User: The target is a quercetin dioxygenase-like cupin family protein from Granulicella, and the binder is an antibody Fv.
Target sequence: MSSSTAHHTSWAELPVEQLDSLLTRQFVTGSQVMLARLELKKGSTGPRHVHPNEQISYLAVGAMRFSIGEEGSAEERIVRAGDVLVIPGNLPHTAEAIEDTVIFDIFAPPRTEWLGRNNG
Starting heavy-chain and light-chain sequences: VH: QVQLVESGGGLVKPGGSLRLSCAASGFTFRLYYMTWIRQAPGQGLEWVSYISARGEETYYADSVKGRFTISRDNAKNSLFLQMNSLRVEDTAVYYCARGYDIPMFDVWGQGTTVTVSS VL: DIQMTQSPSSLSASVGDRVTITCRASQSIYTNLNWYQQKPGKAPKLLIYAASYLKSGVPSRFSGSGSGTDFTLTISSLQPEDFATYYCQQGYDYTSITFGQGTRLEIK

Computed backbone of the complex, before any changes:
Amino acid sequence: MSSSTAHHTSWAELPVEQLDSLLTRQFVTGSQVMLARLELKKGSTGPRHVHPNEQISYLAVGAMRFSIGEEGSAEERIVRAGDVLVIPGNLPHTAEAIEDTVIFDIFAPPRTEWLGRNNG
Amino acid sequence: QVQLVESGGGLVKPGGSLRLSCAASGFTFRLYYMTWIRQAPGQGLEWVSYISARGEETYYADSVKGRFTISRDNAKNSLFLQMNSLRVEDTAVYYCARGYDIPMFDVWGQGTTVTVSS
Amino acid sequence: DIQMTQSPSSLSASVGDRVTITCRASQSIYTNLNWYQQKPGKAPKLLIYAASYLKSGVPSRFSGSGSGTDFTLTISSLQPEDFATYYCQQGYDYTSITFGQGTRLEIK
């Protein structure tokens, strides 16, 4: 999405995607950066992600166990409310919600494949 | 070593049914999206179906909707494709492949052959 | 559905040649394009994802470029083991994933 003017919205106004029974996602994107809000119920495990986008995750509520790096040699780390995690592009990772969680992810460049999911 | 092994292919008459299986090993199966992709003799690749890591999200090519059902058993590291109302044009080598939350397929099995002929 | 059109359908080249294969999407897919190699009798192998990123273990003579609708796979110095069919695949609309028809590369 490209814009020469400011855009003001709210999470209440943005579409909510139910990705599975334990996970919802919302996002807003500019031309160079994307902000996503995810809600995870305890026990939610996202799939293993590999993407070129650099990711900054801010955990607002709850706690997640991250597994960062190639499977078999990954480093585990507990990320709790108030914590921030930076994941370089192309570094495989996955995470499990060990509590009910609200997490914000920032991607640069935007995850454009997410626009295709909602292509309608 | 990461490996996918398909089974269950064979010869079946039009209108028949067949169930394909894919056994996964060497990786944490429950964390990956899985897919079926087929290739008719002398033809290119055709996507068939896609299933999320937890199995709650499924997608199908228009050519198989209503006839094929993808499923998985994460406790047994197994992926399945139930194929009903088979047609001659379903004749192909069927591959299972490992994916991510993006449709990027980095590990493939060697395929199992399905022949639909009267 | 997003139609993926590859060209050429086949080509012949000599060892050491620079080879270029193109893929065109029927609508913008941004950079959500993958390239695969398939040798006779074998399953496909992922070479490139997100238009330009080499999968780990793929030789650096392979490269990808493009965005929007037009994409290119390049082999900078063709080797005998590069004889194969190459497929592009859009990863933008995963509710209806599509492949190009393939490009068969033959070594002279």
Every structure and every binding outcome discussed here is computed; none has been measured. Residues are numbered sequentially along each chain as shown. The first variant is light-chain Tyr53Phe. What does that tyrosine do, and does the change matter?

Advisor: Light-chain Tyr53, in CDR-L2, packs on the target's Pro52. The variant performs about the same as the parent in silico, so the parent stays. Phe53 packs on Pro52 just as Tyr53 did, which suggests that the ring matters here and the hydroxyl adds little.

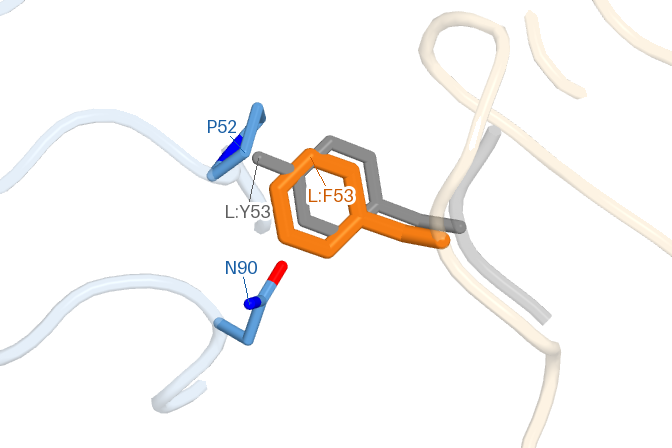
Light-chain Tyr53Phe, with the old side chain in gray, the new one in orange and target residues Pro52 and Asn90 in blue. Each close-up shows one of several predicted models, with close polar atoms joined by dashes; the description keeps to bonds found in a majority of the models.

User: Next, heavy-chain Tyr50Arg together with light-chain Tyr92Phe?

Advisor: Heavy-chain Tyr50, in CDR-H2, has no steady contact with the target. Light-chain Tyr92, in CDR-L3, packs on target Thr112, Leu115 and Gly116. By the model, this variant is more likely to bind, and it becomes the parent. Yet Arg50 also lacks a steady contact, and Phe92 packs on the same three residues. The contacts don't explain the gain, and it can't be divided between the two changes.

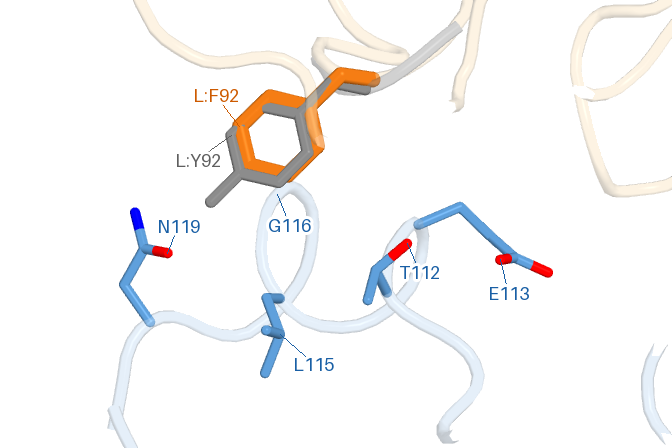
Light-chain Tyr92Phe beside target residues Thr112, Glu113, Leu115, Gly116 and Asn119.

User: What about heavy-chain Arg54His with light-chain Tyr30Phe?

Advisor: Heavy-chain Arg54, in CDR-H2, forms a salt bridge with the target's Asp20, hydrogen-bonds to Ser21 and packs on Leu22. Light-chain Tyr30, in CDR-L1, packs on target Thr112 and Leu115. Predicted affinity decreases sharply, and the parent is kept. Neither His54 nor Phe30 holds a steady contact with the target. Losing the arginine's charge opposite Asp20 probably hurts, but this pair can't show how much each change costs.

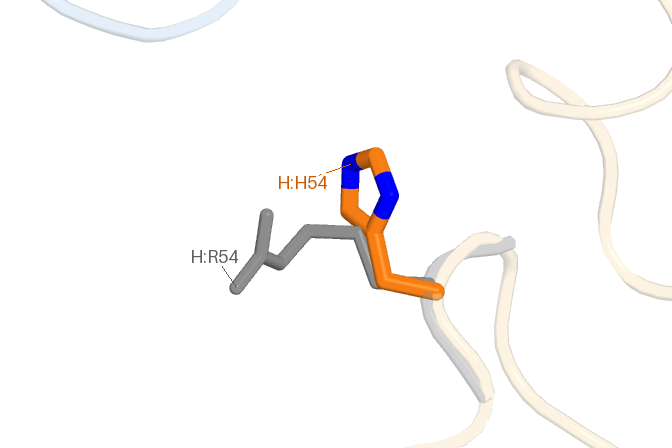
Heavy-chain Arg54His, with the old binder laid onto the new pose and no target residue close enough to be drawn.

User: And heavy-chain Arg98Met with light-chain Thr31His?

Advisor: These start from weak positions: heavy-chain Arg98, in CDR-H3, makes no steady contact, and light-chain Thr31, in CDR-L1, only grazes target Thr112. The variant underperforms the parent in silico and is dropped. Met98 still has no steady contact and His31 still only brushes Thr112, so the contacts leave the loss unexplained.

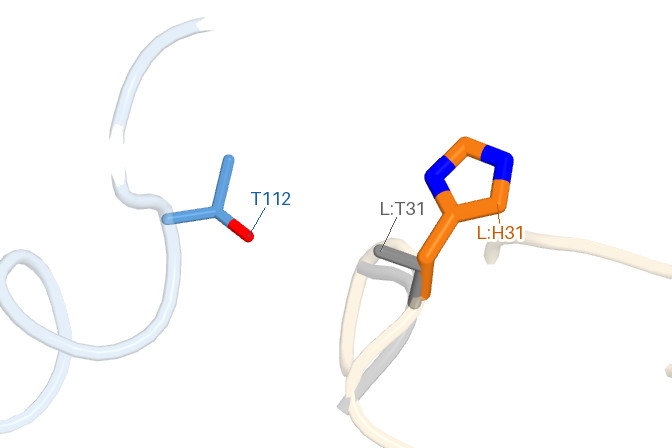
Light-chain Thr31His near target residue Thr112.

User: Try heavy-chain position 54 alone, then: Arg54Leu?

Advisor: The arginine's contacts are as before: the salt bridge with target Asp20, the hydrogen bond to Ser21 and packing on Leu22. With leucine there, the variant is less likely to bind, by the model, and the parent stands. Leu54 packs on Asp20 but has no charge to pair with it, a likely reason for the loss.

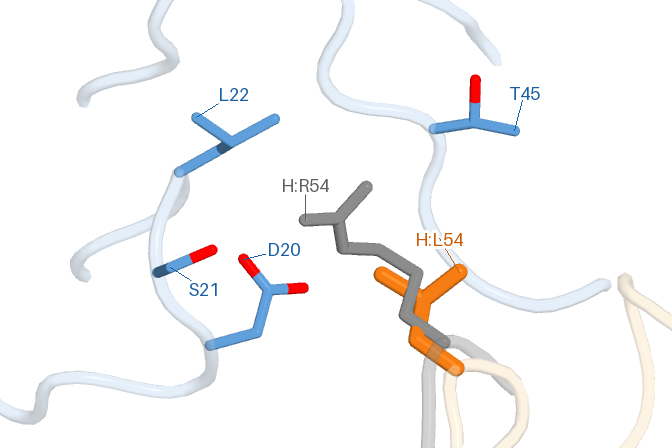
Heavy-chain Arg54Leu with target residues Asp20, Ser21, Leu22 and Thr45.

User: Now heavy-chain Glu57Lys, which reverses a charge?

Advisor: Heavy-chain Glu57, in CDR-H2, has only marginal contact with the target's Gln18 and Leu19 in the parent. Predicted affinity increases with the change, which is carried forward. The Lys57 side chain hydrogen-bonds to the backbone of Gln18, and that new polar contact may account for the improvement.

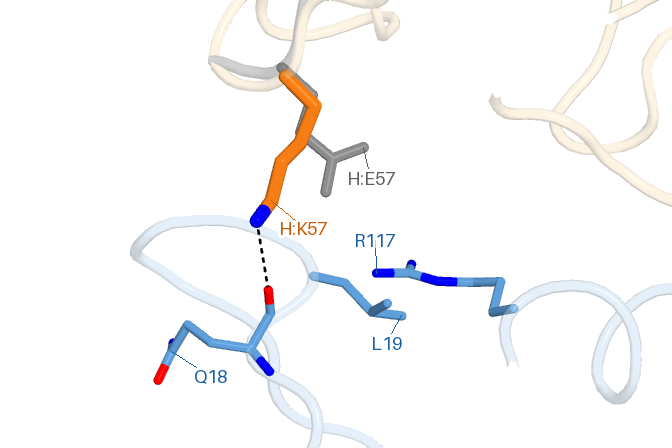
Heavy-chain Glu57Lys with target residues Gln18, Leu19 and Arg117.

User: Does heavy-chain Phe27Tyr with light-chain Tyr30Asn help?

Advisor: Heavy-chain Phe27, in CDR-H1, lies at the margin of target Glu71, while light-chain Tyr30 packs on Thr112 and Leu115. The variant underperforms by a wide margin in silico, leaving the parent in place. Its predicted placement is too uncertain for new contacts to be read from it. Asparagine has no aromatic ring to offer Thr112 and Leu115, which may contribute, but the two changes aren't separated.

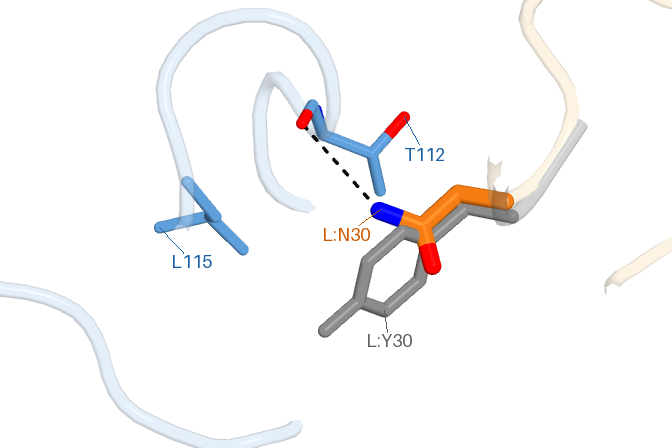
Light-chain Tyr30Asn at target residues Thr112 and Leu115.

User: What if heavy-chain Asp101 becomes glutamate, keeping the charge?

Advisor: In CDR-H3, heavy-chain Asp101 hydrogen-bonds to and packs on the target's His49 and forms a salt bridge with Arg111. Asp101Glu is less likely to bind, by the model, so aspartate stays in the parent. Glu101 pairs with target Arg25 instead, giving up His49 and Arg111, and light-chain Phe92 no longer packs on Thr112. The longer acid seems to trade good contacts for a single new one.

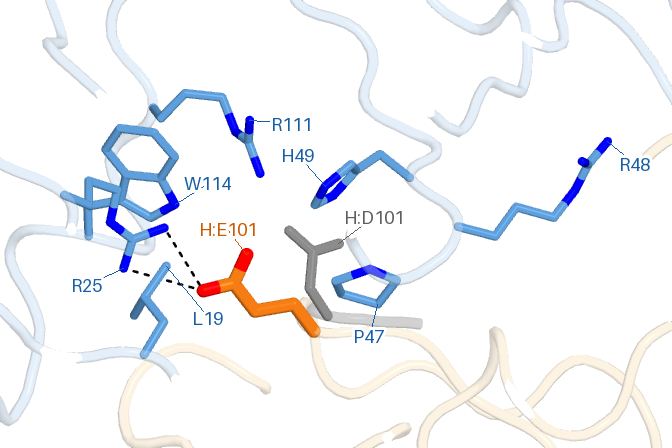
Heavy-chain Asp101Glu among target residues Leu19, Arg25, Pro47, Arg48, His49, Arg111 and Trp114.

User: And the same Asp101Glu combined with light-chain Tyr94Trp?

Advisor: Asp101 has the contacts just described; light-chain Tyr94, in CDR-L3, barely reaches target Glu113 and Arg117. This variant outperforms the parent in silico and replaces it. Glu101 now keeps its packing, hydrogen bond and salt bridge at His49 and Arg111, and adds a hydrogen bond to Trp114 and a backbone-to-backbone one with Arg48. Trp94 packs on Asn118 and shares a backbone-to-backbone hydrogen bond with Arg117. Heavy-chain Lys57 and Tyr59 also gain contacts near the target's C-terminal end.

Since Asp101Glu alone does worse, the tryptophan appears to make the difference in this pairing, perhaps through its larger aromatic surface. Tyr94Trp alone is untested.

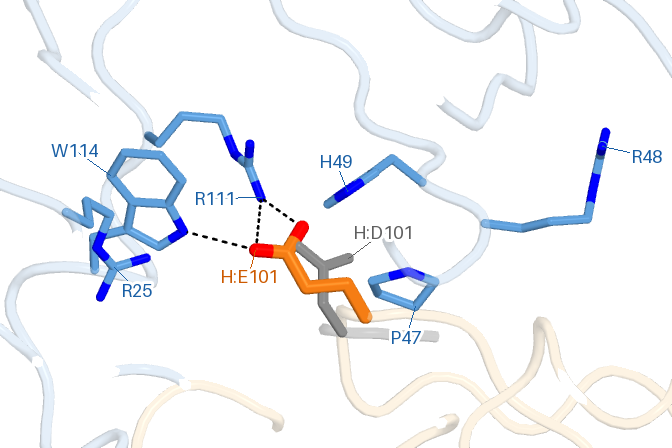
Heavy-chain Asp101Glu, from the variant that also has Tyr94Trp, with target residues Arg25, Pro47, Arg48, His49, Arg111 and Trp114.

User: How does heavy-chain Leu31Gln fare?

Advisor: Heavy-chain Leu31, in CDR-H1, packs on the target's Arg48 and shares a backbone-to-backbone hydrogen bond with it. Predicted affinity decreases, and the parent is unchanged. Gln31 keeps the backbone bond and adds a side-chain hydrogen bond to Arg48, but no longer packs there. Nearby, heavy-chain Tyr32 loses its hydrogen bond to Arg48. Swapping a greasy side chain for a polar one is a plausible cause.

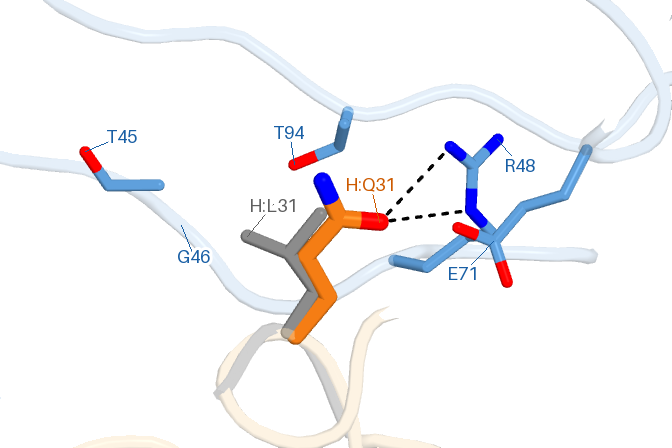
Heavy-chain Leu31Gln with target residues Thr45, Gly46, Arg48, Glu71 and Thr94.

User: Heavy-chain Glu56Tyr with light-chain Tyr53Ser?

Advisor: Heavy-chain Glu56, in CDR-H2, sits uncomfortably near the like-charged Asp20 of the target, yet hydrogen-bonds to Ser21, including its backbone. Light-chain Tyr53 packs on Pro52 and Asn90. The variant is far less likely to bind, by the model, and isn't adopted. Tyr56 packs on Gln18, Leu19, Asp20 and Ser21 without the hydrogen bonds, and Ser53 scarcely meets Pro52 or Asn90. Lost hydrogen bonds and lost ring packing could each contribute; the pair doesn't say which dominates.

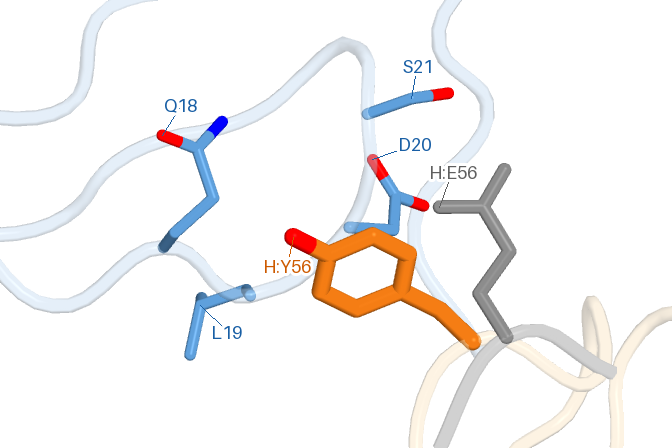
Heavy-chain Glu56Tyr with target residues Gln18, Leu19, Asp20 and Ser21.

User: Heavy-chain Tyr32Arg with light-chain Phe92His?

Advisor: Heavy-chain Tyr32, in CDR-H1, packs on and hydrogen-bonds to target Arg48 and Glu71. Light-chain Phe92 packs on Thr112, Glu113, Leu115 and Gly116. Predicted affinity drops heavily, so both aromatics remain in the parent. No dependable placement emerges, so new contacts can't be described. An arginine at position 32 would bring positive charge near the target's Arg48, a possible problem, but the blame can't be assigned.

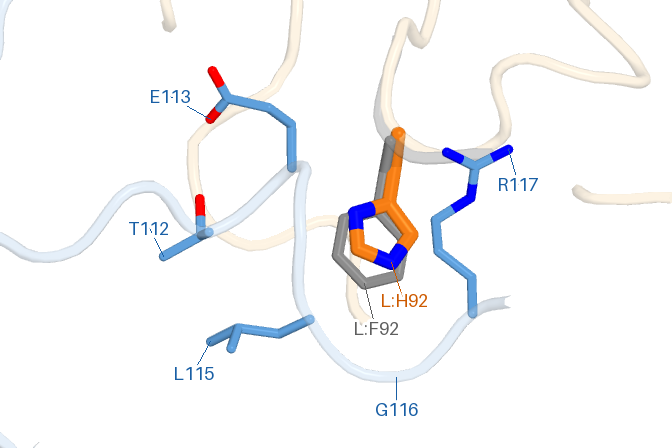
Light-chain Phe92His with target residues Thr112, Glu113, Leu115, Gly116 and Arg117.

User: What about trimming heavy-chain Tyr33 to valine?

Advisor: Heavy-chain Tyr33, in CDR-H1, packs on the target's Pro47. Tyr33Val outperforms the parent in silico and becomes the new one. Val33 hardly meets Pro47, while heavy-chain Leu31 shifts its packing from Arg48 to Thr45 and Lys57 loses its contacts with Leu19 and Asn119. On contacts alone this looks like a loss, so the predicted gain remains unexplained.

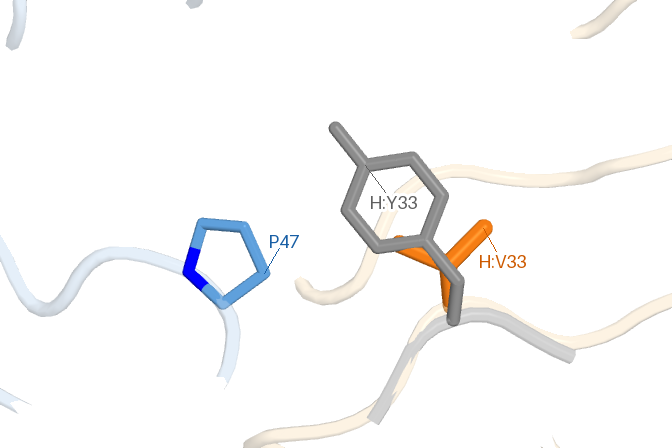
Heavy-chain Tyr33Val at target residue Pro47.

User: Does heavy-chain Glu101 need its charge? Consider Glu101Leu.

Advisor: In this parent, Glu101 packs on target Pro47 and His49, forms a salt bridge with Arg111, hydrogen-bonds to Trp114 and shares a backbone-to-backbone hydrogen bond with Arg48. The leucine variant is much less likely to bind, by the model, and the parent holds. Leu101 still packs on Pro47 and His49, but the salt bridge and hydrogen bonds are gone. Packing without the negative charge is probably not enough here.

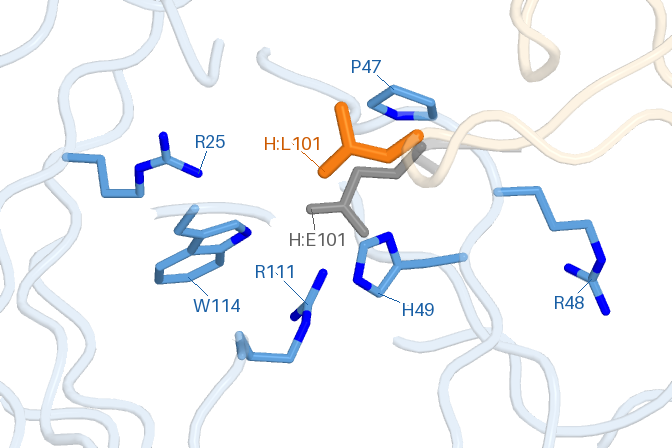
Heavy-chain Glu101Leu with target residues Arg25, Pro47, Arg48, His49, Arg111 and Trp114.

User: Heavy-chain Leu31Val with light-chain Tyr49Ser?

Advisor: Leu31 packs on target Thr45 and keeps its backbone bond with Arg48. Light-chain Tyr49, a framework residue, packs on Val50 and hydrogen-bonds to Asn90. In silico the variant falls far short of the parent, which is retained. Val31 merely skims Glu17, Ser49 has no steady contact, and heavy-chain Tyr32 loses Glu71. Both new side chains are smaller and may leave contacts unfilled, but their effects aren't separable.

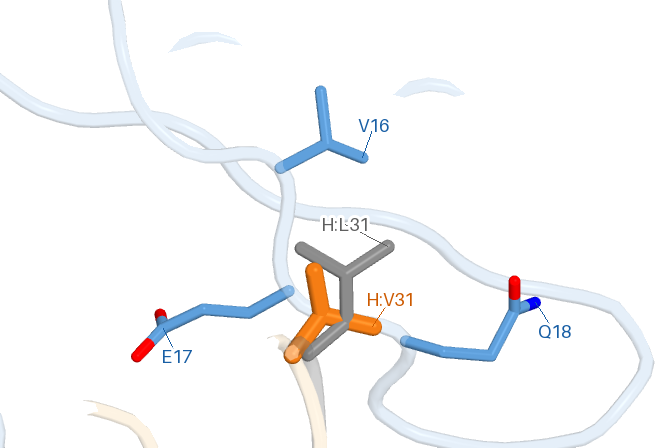
Heavy-chain Leu31Val, with the old binder laid onto the new pose, near target residues Val16, Glu17 and Gln18.

User: Heavy-chain Thr28Ser with Arg54Glu?

Advisor: Heavy-chain Thr28, in CDR-H1, hydrogen-bonds to the target's Glu71 through both backbone and side chain; Arg54 holds its salt bridge with Asp20 and packs on Leu22. Predicted affinity falls steeply, and neither change is kept. The binder settles in a different pose, with Ser28 bonding to Glu70 instead and Glu54 without steady contact. A glutamate can't pair with the like-charged Asp20, a likely part of the problem, though Thr28Ser isn't tested alone.

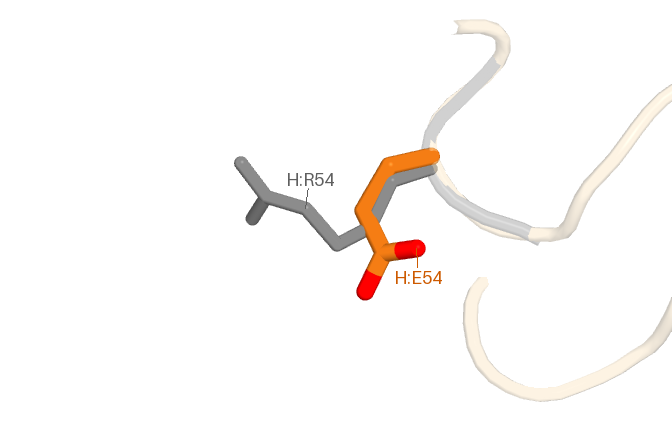
Heavy-chain Arg54Glu, with the old binder laid onto the new pose and no target residue close enough to be drawn.

User: And heavy-chain Leu31Phe?

Advisor: Leu31 again starts with packing on target Thr45 and the backbone bond with Arg48. By the model, the phenylalanine variant is about as likely to bind as the parent, so leucine stays. Phe31 keeps both contacts and adds packing on Thr94, with no clear predicted benefit. Another hydrophobic side chain seems to be tolerated here.

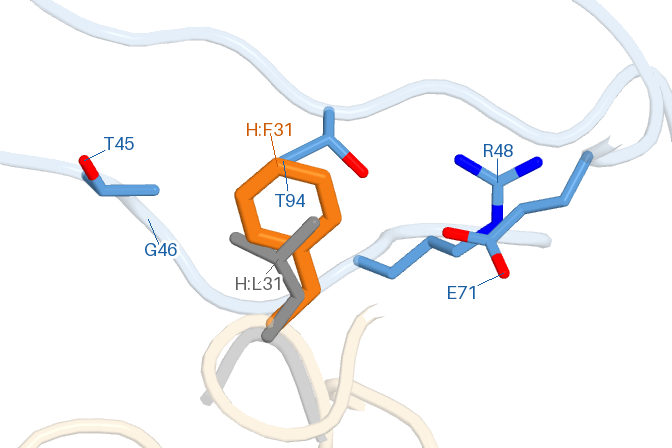
Heavy-chain Leu31Phe with target residues Thr45, Gly46, Arg48, Glu71 and Thr94.

User: Which design is best overall?

Advisor: It is the parent that gained heavy-chain Tyr33Val. It also carries heavy-chain Tyr50Arg, Glu57Lys and Asp101Glu, and light-chain Tyr92Phe and Tyr94Trp. Its predicted affinity is far above that of the starting design.
Final heavy-chain and light-chain sequences: VH: QVQLVESGGGLVKPGGSLRLSCAASGFTFRLYVMTWIRQAPGQGLEWVSRISARGEKTYYADSVKGRFTISRDNAKNSLFLQMNSLRVEDTAVYYCARGYEIPMFDVWGQGTTVTVSS VL: DIQMTQSPSSLSASVGDRVTITCRASQSIYTNLNWYQQKPGKAPKLLIYAASYLKSGVPSRFSGSGSGTDFTLTISSLQPEDFATYYCQQGFDWTSITFGQGTRLEIK

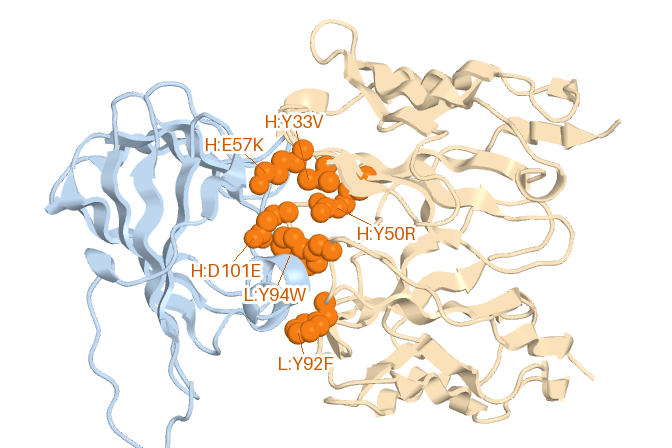
The whole final complex, with the target in pale blue, the binder in pale orange and the side chains that differ from the start as orange spheres.

User: What does this target want from a binder?

Advisor: The predictions favor charge in two places. Heavy-chain position 54 wants arginine facing the target's Asp20: leucine alone does worse, and histidine and glutamate do far worse in paired changes. Heavy-chain position 101 wants an acid for Arg111, with glutamate favored alongside light-chain Trp94 but not alongside Tyr94. Leucine there is strongly disfavored.

At heavy-chain position 57, lysine is favored over glutamate. Position 31 suits leucine or phenylalanine, not glutamine; valine is tested only with another change. Position 33 favors valine over tyrosine, for reasons the contacts don't reveal.

On the light chain, aromatic side chains appear to suit positions 30, 49, 53 and 92, which meet Thr112, Leu115, Pro52 and their neighbors. Only Tyr53Phe is tested alone, so the rest is tentative. The same caution covers heavy-chain Tyr32 and Glu56, whose replacements fail only in pairs.

What to avoid, then, is removing the charge at heavy-chain 54 or 101, or putting a polar side chain at 31. Nor is counting contacts a safe guide: some predicted gains and losses come with no contact change that explains them.